Interviewer: The target is bacteriophage lambda head decoration protein D, from Nocardiaceae.

Its sequence: MAIAVATSRQALADAYKLLGGASTVWVSLHTSDPGSTGTAEAAGGSPAYARKQATWTSGTGGVLTATQVTIDVAAGTYTHAGFWTAVTGGTFVDKVAITSTTLGSQGQILVTPSYAQS

The starting minibinder: SDEEYVLIARERDGRLTIFIYLVDENGNEIPAAEHSRPWAGAAELFVKLAVKALSKAYNARFRLKSLEQ

Predicted complex (target, then binder):
Amino acid sequence: MAIAVATSRQALADAYKLLGGASTVWVSLHTSDPGSTGTAEAAGGSPAYARKQATWTSGTGGVLTATQVTIDVAAGTYTHAGFWTAVTGGTFVDKVAITSTTLGSQGQILVTPSYAQS
Amino acid sequence: SDEEYVLIARERDGRLTIFIYLVDENGNEIPAAEHSRPWAGAAELFVKLAVKALSKAYNARFRLKSLEQ
């Protein structure tokens, strides 16, 4: 007897959205590939770099969309976003490559997280 | 429903694969679904939450049999 694949795909997406608690996730920026543990996270700047919290919304078929966050960063090149369970510390949940973005001075990078379970 | 399912999670080659099996009345594990995607972070928390989400979605008992790495 088979489970409806669309239903189990959506249940897995619903689990994913709970990793940061209450359908949220803390979004980081990284100057290189964060690996499996979230290395190369941005730092410094004025205003100081801090992770920002996004909120997940369930779509259909295992898709999540999220609120856009605006992250203050110092000058540098940013290649990845990361997802975490907390504003500081916490558990590294996942990563996504972004369009490599080079800032010549302090600025802001907008990140809109997304998720698809297959 | 009083159906029981087991979940095996496999973390390999940067992917997390979730296998779902129906446990029949004789204890046989019958393939029911398979899902896979890229995965970089900690899988254990996700897999525990997945068991709960699947149990709720199907109103059935799901349990984690193993997380294989």
């Amino acid at each position: 007897m088979a489970i409806a694949v669309a239903t189990s795909r959506q249940a897995l997406a619903d689990a994913y959205k709970l990793l940061g608690g209450a359908s949220t996730v803390w979004v980081s920026l990284h100057t290189s590939d964060p690996g499996s543990t979230g290395t190369a996270e941005a730092a410094g700047g004025s205003p100081a770099y801090a992770r920002k919290q996004a909120t997940w919304t369930s779509g259909t078929g295992g898709v999540l969309t999220a609120t856009q966050v605006t992250i203050d960063v110092a000058a540098g090149t940013y290649t990845h976003a990361g997802f975490w369970t907390a504003v500081t510390g916490g558990t590294f949940v996942d990563k996504v490559a972004i369009t490599s973005t080079t800032l010549g001075s302090q600025g802001q990078i907008l990140v809109t997280p997304s998720y698809a379970q297959s | 429903s009083d159906e029981e399912y087991v979940l095996i999670a496999r973390e390999r080659d940067g992917r997390l694969t979730i296998f779902i099996y129906l446990v029949d009345e004789n204890g046989n594990e019958i393939p029911a679904a398979e899902h896979s995607r890229p995965w970089a972070g900690a899988a254990e928390l996700f897999v525990k939450l997945a068991v709960k989400a699947l149990s709720k979605a199907y109103n059935a008992r799901f349990r984690l049999k193993s997380l294989e790495q």

All structures and outcomes here are computed, and none has been measured in an experiment.

Would you expect the binder swaps Ile20→Gln and Ala40→Ser to destabilise the complex?

Designer: No, predicted stability stays about the same, so the starting design remains the current lead. On the binder's second strand, Ile20 packs against target Ile3, whereas glutamine hydrogen-bonds to target Ser8. In the loop, Ser40 keeps alanine's contact with target Lys95, though binder Ala42 loses a backbone hydrogen bond to target Phe92. The gains and losses may roughly cancel.

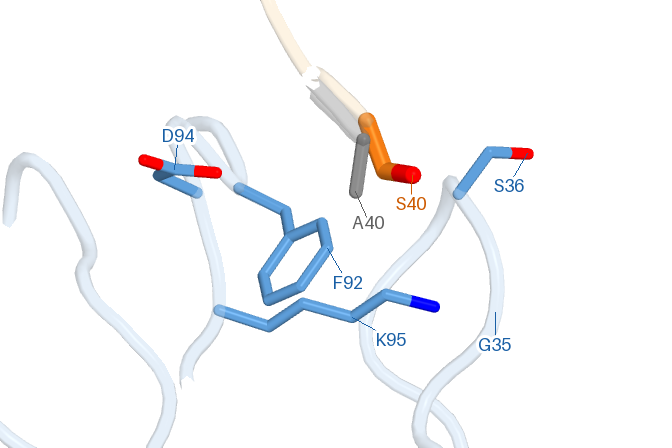
Ala40→Ser near target Phe92, Asp94 and Lys95, with the old side chain in gray, the new one in orange and target residues in blue. Dashes in these pictures mark polar contacts in a single prediction; the text counts only contacts that most of the models share.

Interviewer: Suppose someone swaps in Ala32→Asp, Leu54→His and Tyr58→Gln. Is that an upgrade for binding?

Designer: No, a large predicted downgrade, with no reliable bound arrangement. In the current lead, strand residue Ala32 and helix residues Leu54 and Tyr58 together cover target Ile3, Thr7, Ser8 and Ala11. Burying charged or polar groups there is probably costly, but I can't single out one swap.

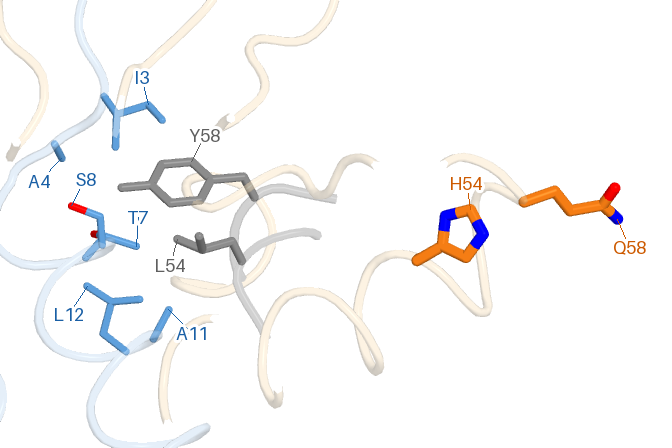
Tyr58→Gln and Leu54→His overlaid on the earlier pose, near target Ile3, Thr7, Ser8 and Ala11.

Interviewer: Would Ile30→Arg and Ser36→Asp make it bind any differently from the current lead?

Designer: No, essentially no differently in the prediction, and neither is kept. Both sit on the binder's third strand. Position 30 has no stable contact either way, and position 36 bonds to target Ser118 through its backbone, which aspartate can do as well as serine.

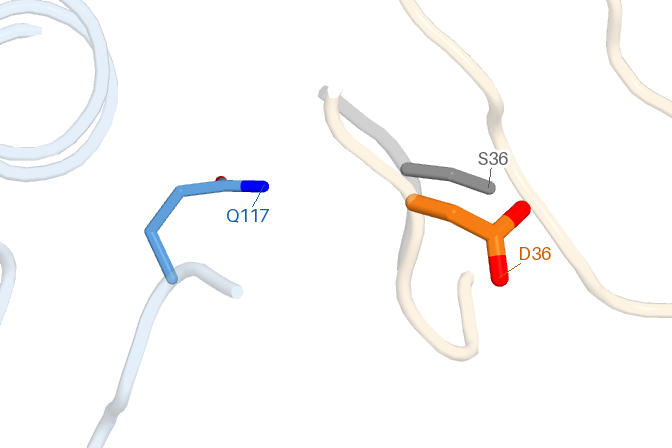
Ser36→Asp beside target Gln117.

Interviewer: Tell me what Ala57→Ile does to affinity.

Designer: It leaves predicted affinity about unchanged, so alanine stays. From the helix, Ala57 only grazes target Thr7 and Ala11, while the larger isoleucine rests against both. Binder Trp39 loses its contact with target Leu19, however, which may offset the added packing.

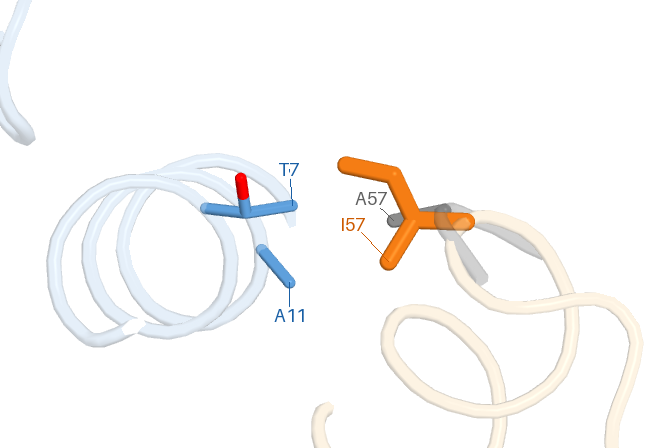
Ala57→Ile beside target Thr7 and Ala11.

Interviewer: Would you expect Tyr5→Leu, Arg37→Phe and Leu54→Glu to destabilise the complex?

Designer: Yes, severely; the prediction finds no convincing way for the pair to fit. In the current lead, Tyr5 touches target Ile3, Arg37 forms a salt bridge with target Asp94, and Leu54 lies against target Ser8 and Ala11. Phenylalanine cannot make that bridge, and glutamate puts a charge where leucine packs. Any of the three swaps could contribute.

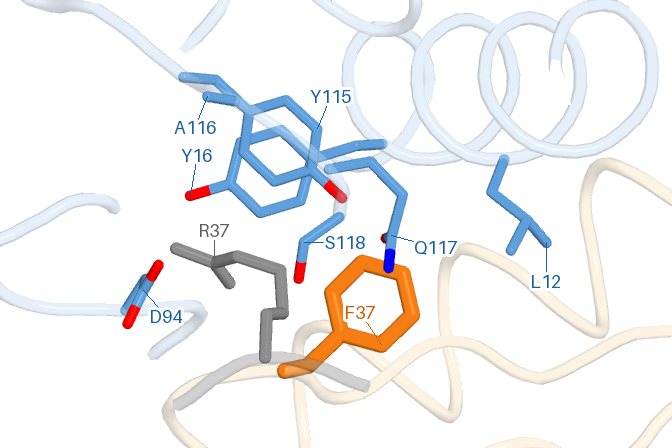
Arg37→Phe overlaid on the earlier pose, near target Asp94, Tyr115 and Gln117.

Interviewer: Suppose the swaps are Ala32→Leu, Arg37→Ile and Ala50→Val. An upgrade?

Designer: No, a steep downgrade in predicted binding. Leu32 keeps the contact with target Ile3, and Val50 on the helix meets target Leu12 and Ala15 more fully. But Ile37 loses the salt bridge and hardly reaches target Tyr115 and Gln117, while binder His35 loses its hydrogen bond to target Ser8. Lost polar contacts or crowding at position 50 might be responsible.

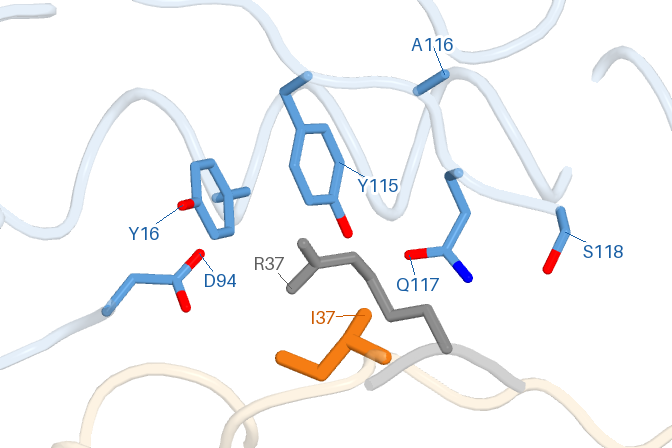
Arg37→Ile near target Asp94, Tyr115 and Gln117.

Interviewer: Would Tyr58→His alone change how strongly it binds?

Designer: No, modelled binding is much the same, and the current lead stands. Histidine still lies against target Ile3 and Thr7. It gives up tyrosine's hydrogen bonds to the backbone of target Ala4 and Ser8 but makes its own to Ser8, as binder His35 loses one. A smaller polar ring seems adequate here.

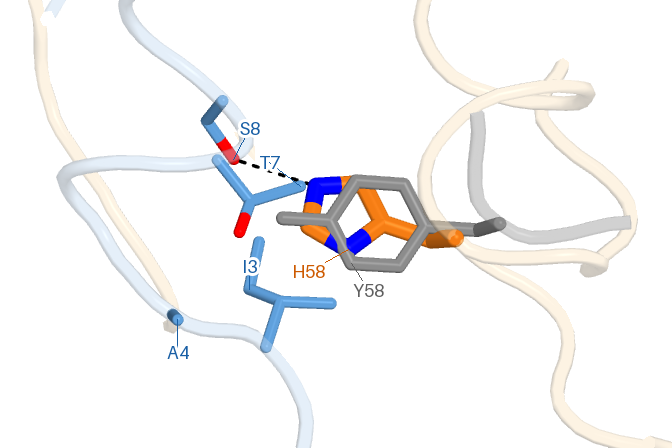
Tyr58→His among target Ile3, Ala4, Thr7 and Ser8.

Interviewer: Tell me what His35→Gln does to affinity.

Designer: It lowers predicted affinity. From the third strand, His35 touches target Val5, Ser8, Arg9, Leu12, Gln117 and Ser118. Glutamine retains only the hydrogen bond to Ser8 and the packing against Arg9 and Leu12, and binder Ile18 also loses touch with target Leu12. A flat ring probably fills this site better than a flexible amide.

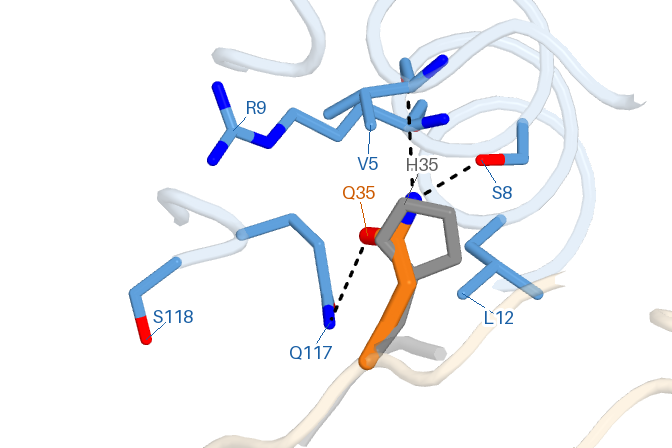
His35→Gln among target Val5, Ser8, Arg9, Leu12 and Ser118.

Interviewer: Would you expect Ala53→Gln to destabilise the complex?

Designer: No, the complex is predicted to be more stable, and this design becomes the current lead. Alanine at this helix position reaches only target Ala11, while glutamine extends to Asp14 and Ala15 too. Its length probably lets it cover more of the target helix, with a polar tip that is comfortable beside aspartate.

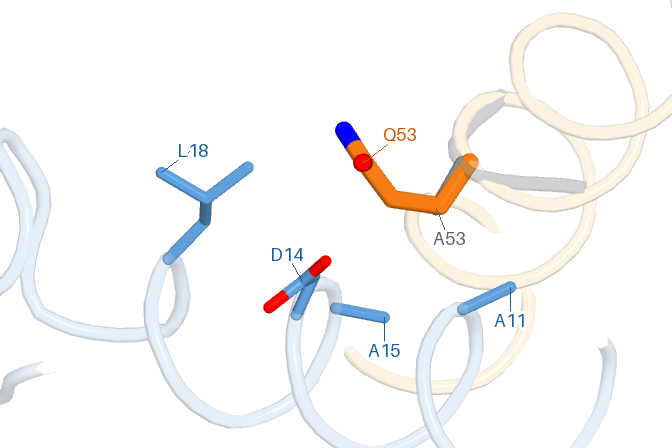
Ala53→Gln beside target Ala11, Asp14 and Ala15.

Interviewer: Suppose someone adds Phe46→Lys and Leu49→Arg. Would that be an upgrade?

Designer: No, a major predicted downgrade, leaving no dependable model of the complex. Phe46 and Leu49 project from the binder's helix onto a largely hydrophobic patch of target Leu12, Ala15, Tyr16, Leu18 and Leu19. Two positive charges would have to shed water to sit there, probably with little in return.

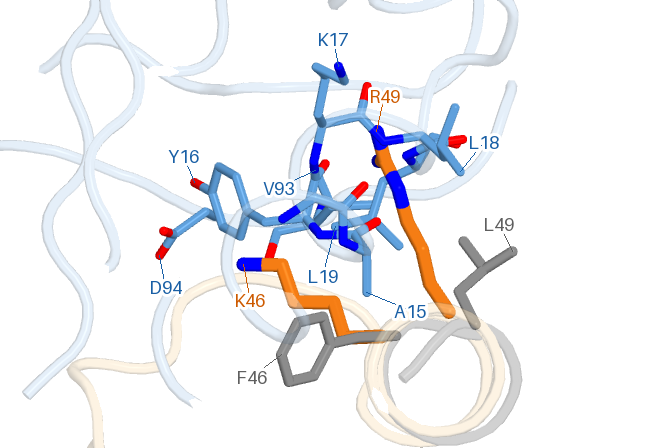
Phe46→Lys and Leu49→Arg overlaid on the earlier pose, near target Ala15, Tyr16, Leu18 and Leu19.

Interviewer: Would His35→Phe with Lys48→Glu bind any differently from the current lead?

Designer: Yes, more strongly by prediction, and both swaps carry forward. Phe35 gives up histidine's hydrogen bonds but keeps the packing against target Ser8, Arg9, Leu12 and Ser118 and adds Val5. Binder Glu3 and Tyr5 also gain hydrogen bonds to the backbone of target Met1. Helix position 48 makes no lasting contact either way, so the more hydrophobic ring is a plausible cause, though this design doesn't isolate it.

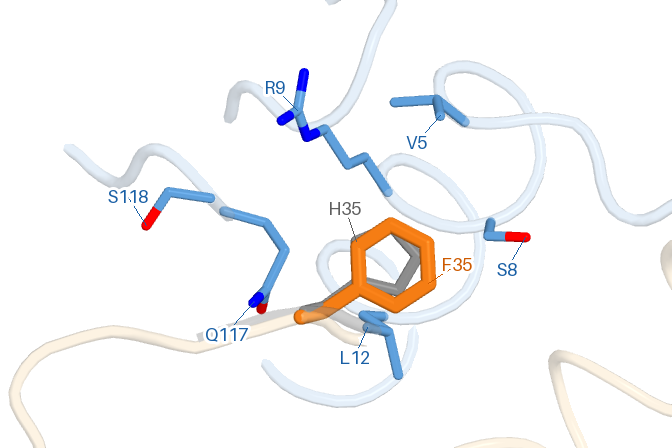
His35→Phe among target Val5, Ser8, Arg9, Leu12 and Ser118.

Interviewer: Tell me what Ala50→Ile and Gln53→Ala do to affinity.

Designer: They lower predicted affinity sharply. Returning to Ala53 gives up target Asp14 and Ala15. Ile50 presses on target Leu12 and Ala15, which alanine only brushes, while binder Phe35 and Ser36 lose their hold on target Ser118. The extra bulk may prop the surfaces apart, but its effect is tangled with the loss of glutamine.

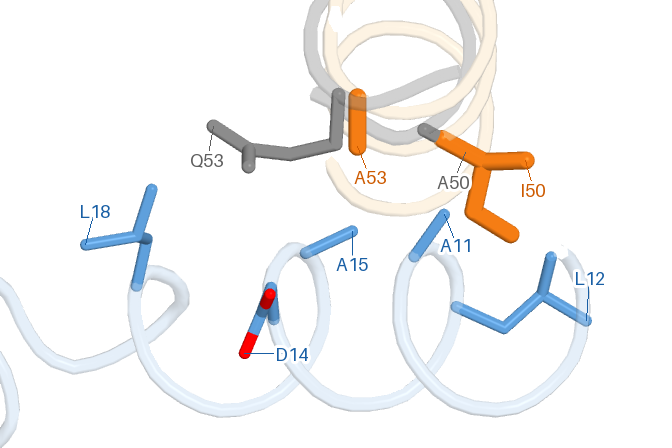
Gln53→Ala and Ala50→Ile near target Ala11, Leu12, Asp14 and Ala15.

Interviewer: Would you expect Arg37→Thr and Ala40→Ser to destabilise the complex?

Designer: No, computed stability is about level, and neither is kept. Thr37 loses the salt bridge to target Asp94 and most contact with Tyr115 and Gln117, and Ser40 leaves target Lys95. Neighbours may compensate: binder Trp39 now touches target Asp94 and hydrogen-bonds to Tyr115, and the backbone of binder Ser36 bonds to target Gln117.

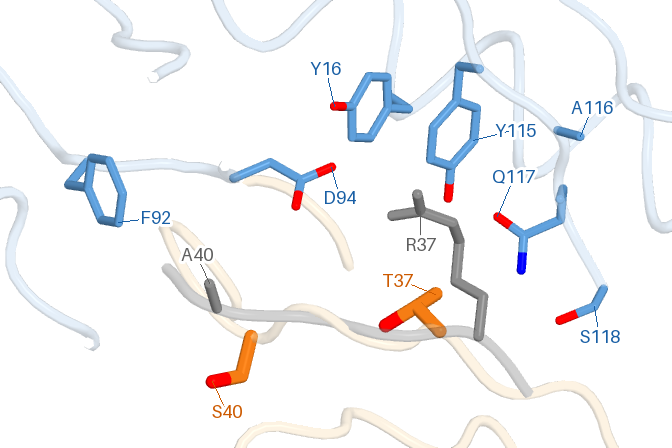
Arg37→Thr and Ala40→Ser near target Asp94, Tyr115 and Gln117.

Interviewer: Suppose someone swaps in Phe35→Tyr. Is that an upgrade?

Designer: No, a predicted downgrade. Tyrosine touches the same target residues and adds a hydrogen bond to Ser8, but binder Ile20 and Ala33 lose contact with target Ile3. Making room for the hydroxyl may shift the surrounding packing at a cost the new bond doesn't repay.

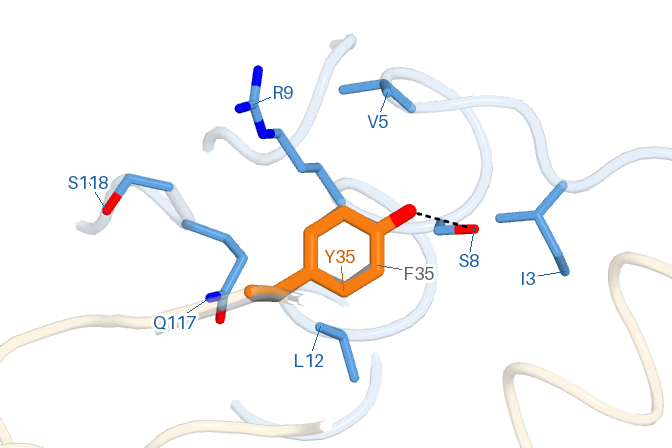
Phe35→Tyr among target Ile3, Val5, Ser8, Arg9 and Leu12.

Interviewer: Would Ala40→Gln leave it binding any differently?

Designer: Yes, more weakly in the prediction, so alanine stays. Both side chains at this loop position rest against target Lys95, and the contacts don't explain the drop.

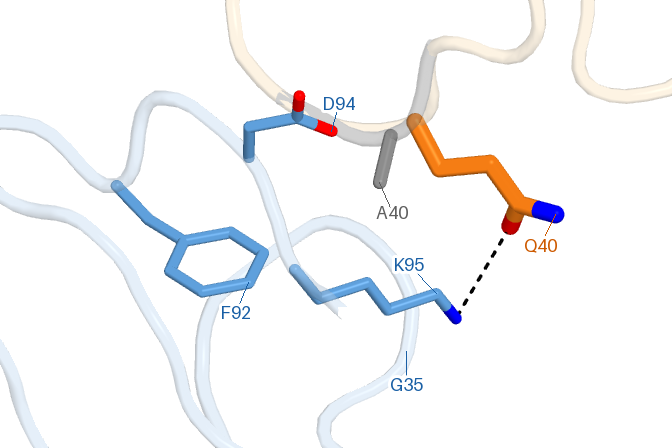
Ala40→Gln near target Phe92, Asp94 and Lys95.

Interviewer: Tell me what Trp39→Leu, Tyr58→His and Leu67→Phe do to affinity.

Designer: They raise predicted affinity, and all three join the current lead. In the loop, Leu39 gives up tryptophan's contacts with target Tyr16 and Leu19, while binder Ala40 gains target Asp94. His58 keeps target Ile3, Thr7 and the hydrogen bond to Ser8, but lets go of Met1 and Ala4. Position 67, on the binder's last strand, has no persistent contact before or after. The loop may settle better without tryptophan, but the contacts offer no clear explanation.

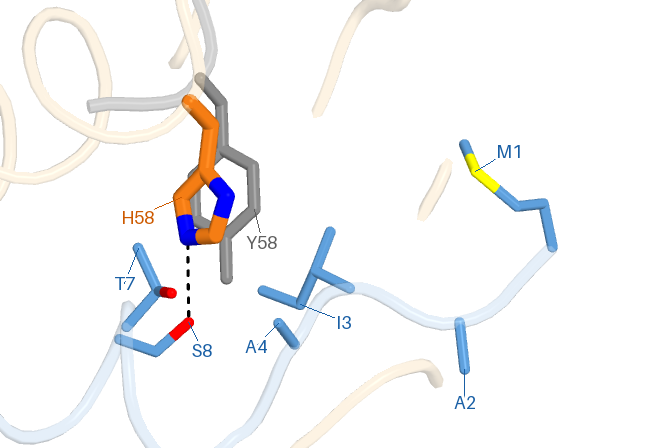
Tyr58→His near target Met1, Ile3, Ala4, Thr7 and Ser8.

Interviewer: Would you expect Phe62→Leu to destabilise the complex?

Designer: No, predicted stability holds about steady, and the current lead is unchanged. On the fourth strand, leucine loses phenylalanine's contact with target Ile3. New contacts from binder Ala42 to target Val93 and from binder His58 to target Ala4 may make up for it.

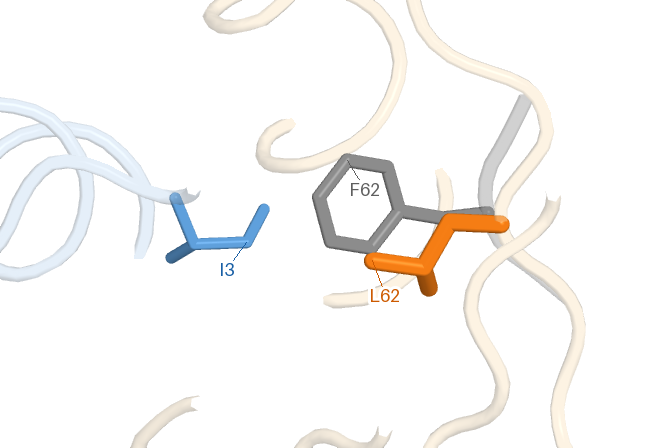
Phe62→Leu beside target Ile3.

Interviewer: Suppose the swaps are Arg37→Tyr and Leu54→Tyr. An upgrade?

Designer: No, a large downgrade in modelled binding. Tyr37 hydrogen-bonds to target Gln117 but loses arginine's links to Tyr16, Asp94 and Tyr115. Tyr54 trades target Ala11 for Ile3, and binder Phe35 comes away from target Val5 and Arg9. The missing salt bridge and the bulkier helix residue could both matter.

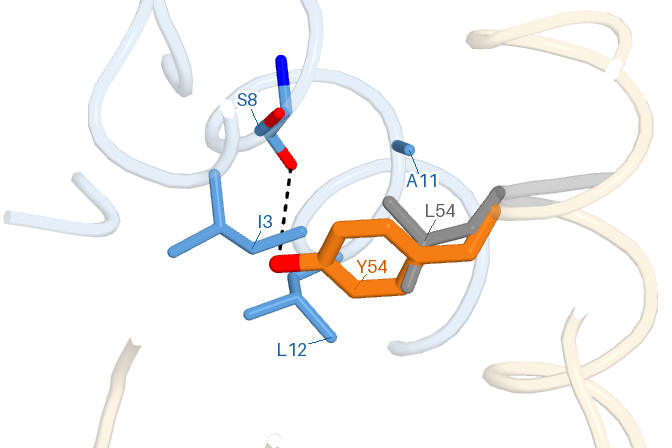
Leu54→Tyr among target Ile3, Ser8, Ala11 and Leu12.

Interviewer: Would Ser36→Asp on its own bind any differently from the current lead?

Designer: No, essentially no differently as predicted, so serine stays. Aspartate keeps a backbone hydrogen bond to target Ser118, though the other bonds to Ser118 and Gln117 go. This position works through its backbone, which probably explains why the swap matters little.

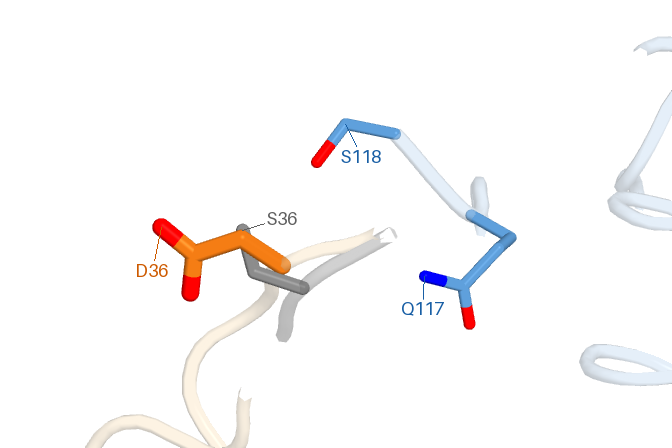
Ser36→Asp beside target Gln117 and Ser118.

Interviewer: Which design comes out best overall?

Designer: The one carrying His35→Phe, Trp39→Leu, Lys48→Glu, Ala53→Gln, Tyr58→His and Leu67→Phe. It is predicted to bind far better than the start, with a confidently modelled interface.

Its sequence: SDEEYVLIARERDGRLTIFIYLVDENGNEIPAAEFSRPLAGAAELFVELAVKQLSKAHNARFRLKSFEQ

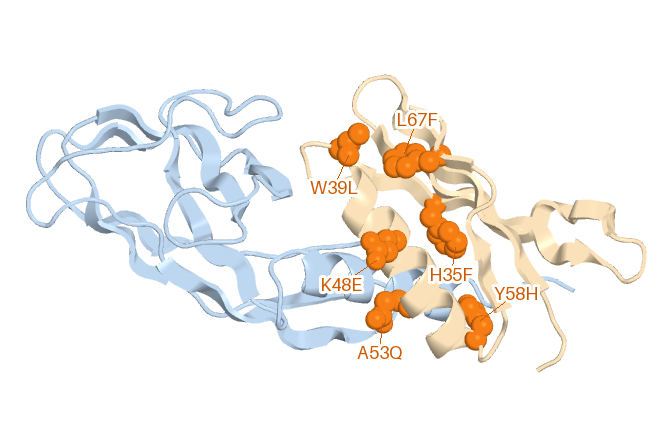
The whole final complex, with the target in pale blue, the binder in pale orange and side chains that differ from the start as orange spheres.

Interviewer: So what does this target want from a binder?

Designer: The predictions favor a hydrophobic face against the target's helix, with binder Leu45, Phe46, Leu49 and Leu54 covering the stretch from target Ser8 to Leu19. Alongside them, glutamine at binder position 53 extends coverage to target Asp14, the only gain shown by a lone swap. At binder position 35 they favor a plain aromatic ring: phenylalanine beats tyrosine, and glutamine falls short of histidine. Position 58 takes tyrosine or histidine, rings that can both hydrogen-bond and pack, and it joins binder Tyr5 and Ile20 around target Ile3.

On the binder's third strand, position 36 supplies backbone bonds to target Ser118, and Arg37 pairs with target Asp94. Threonine is tolerated at 37 in a design where neighbours make new contacts, whereas every design with a hydrophobic or aromatic residue there fares far worse. Binder position 40 is best kept small.

The predictions also argue against charges on the hydrophobic face, larger residues at binder position 50, and polar or bulky replacements for Leu54. Those warnings, like the one for position 37, come from combined swaps, so each residue's share remains uncertain.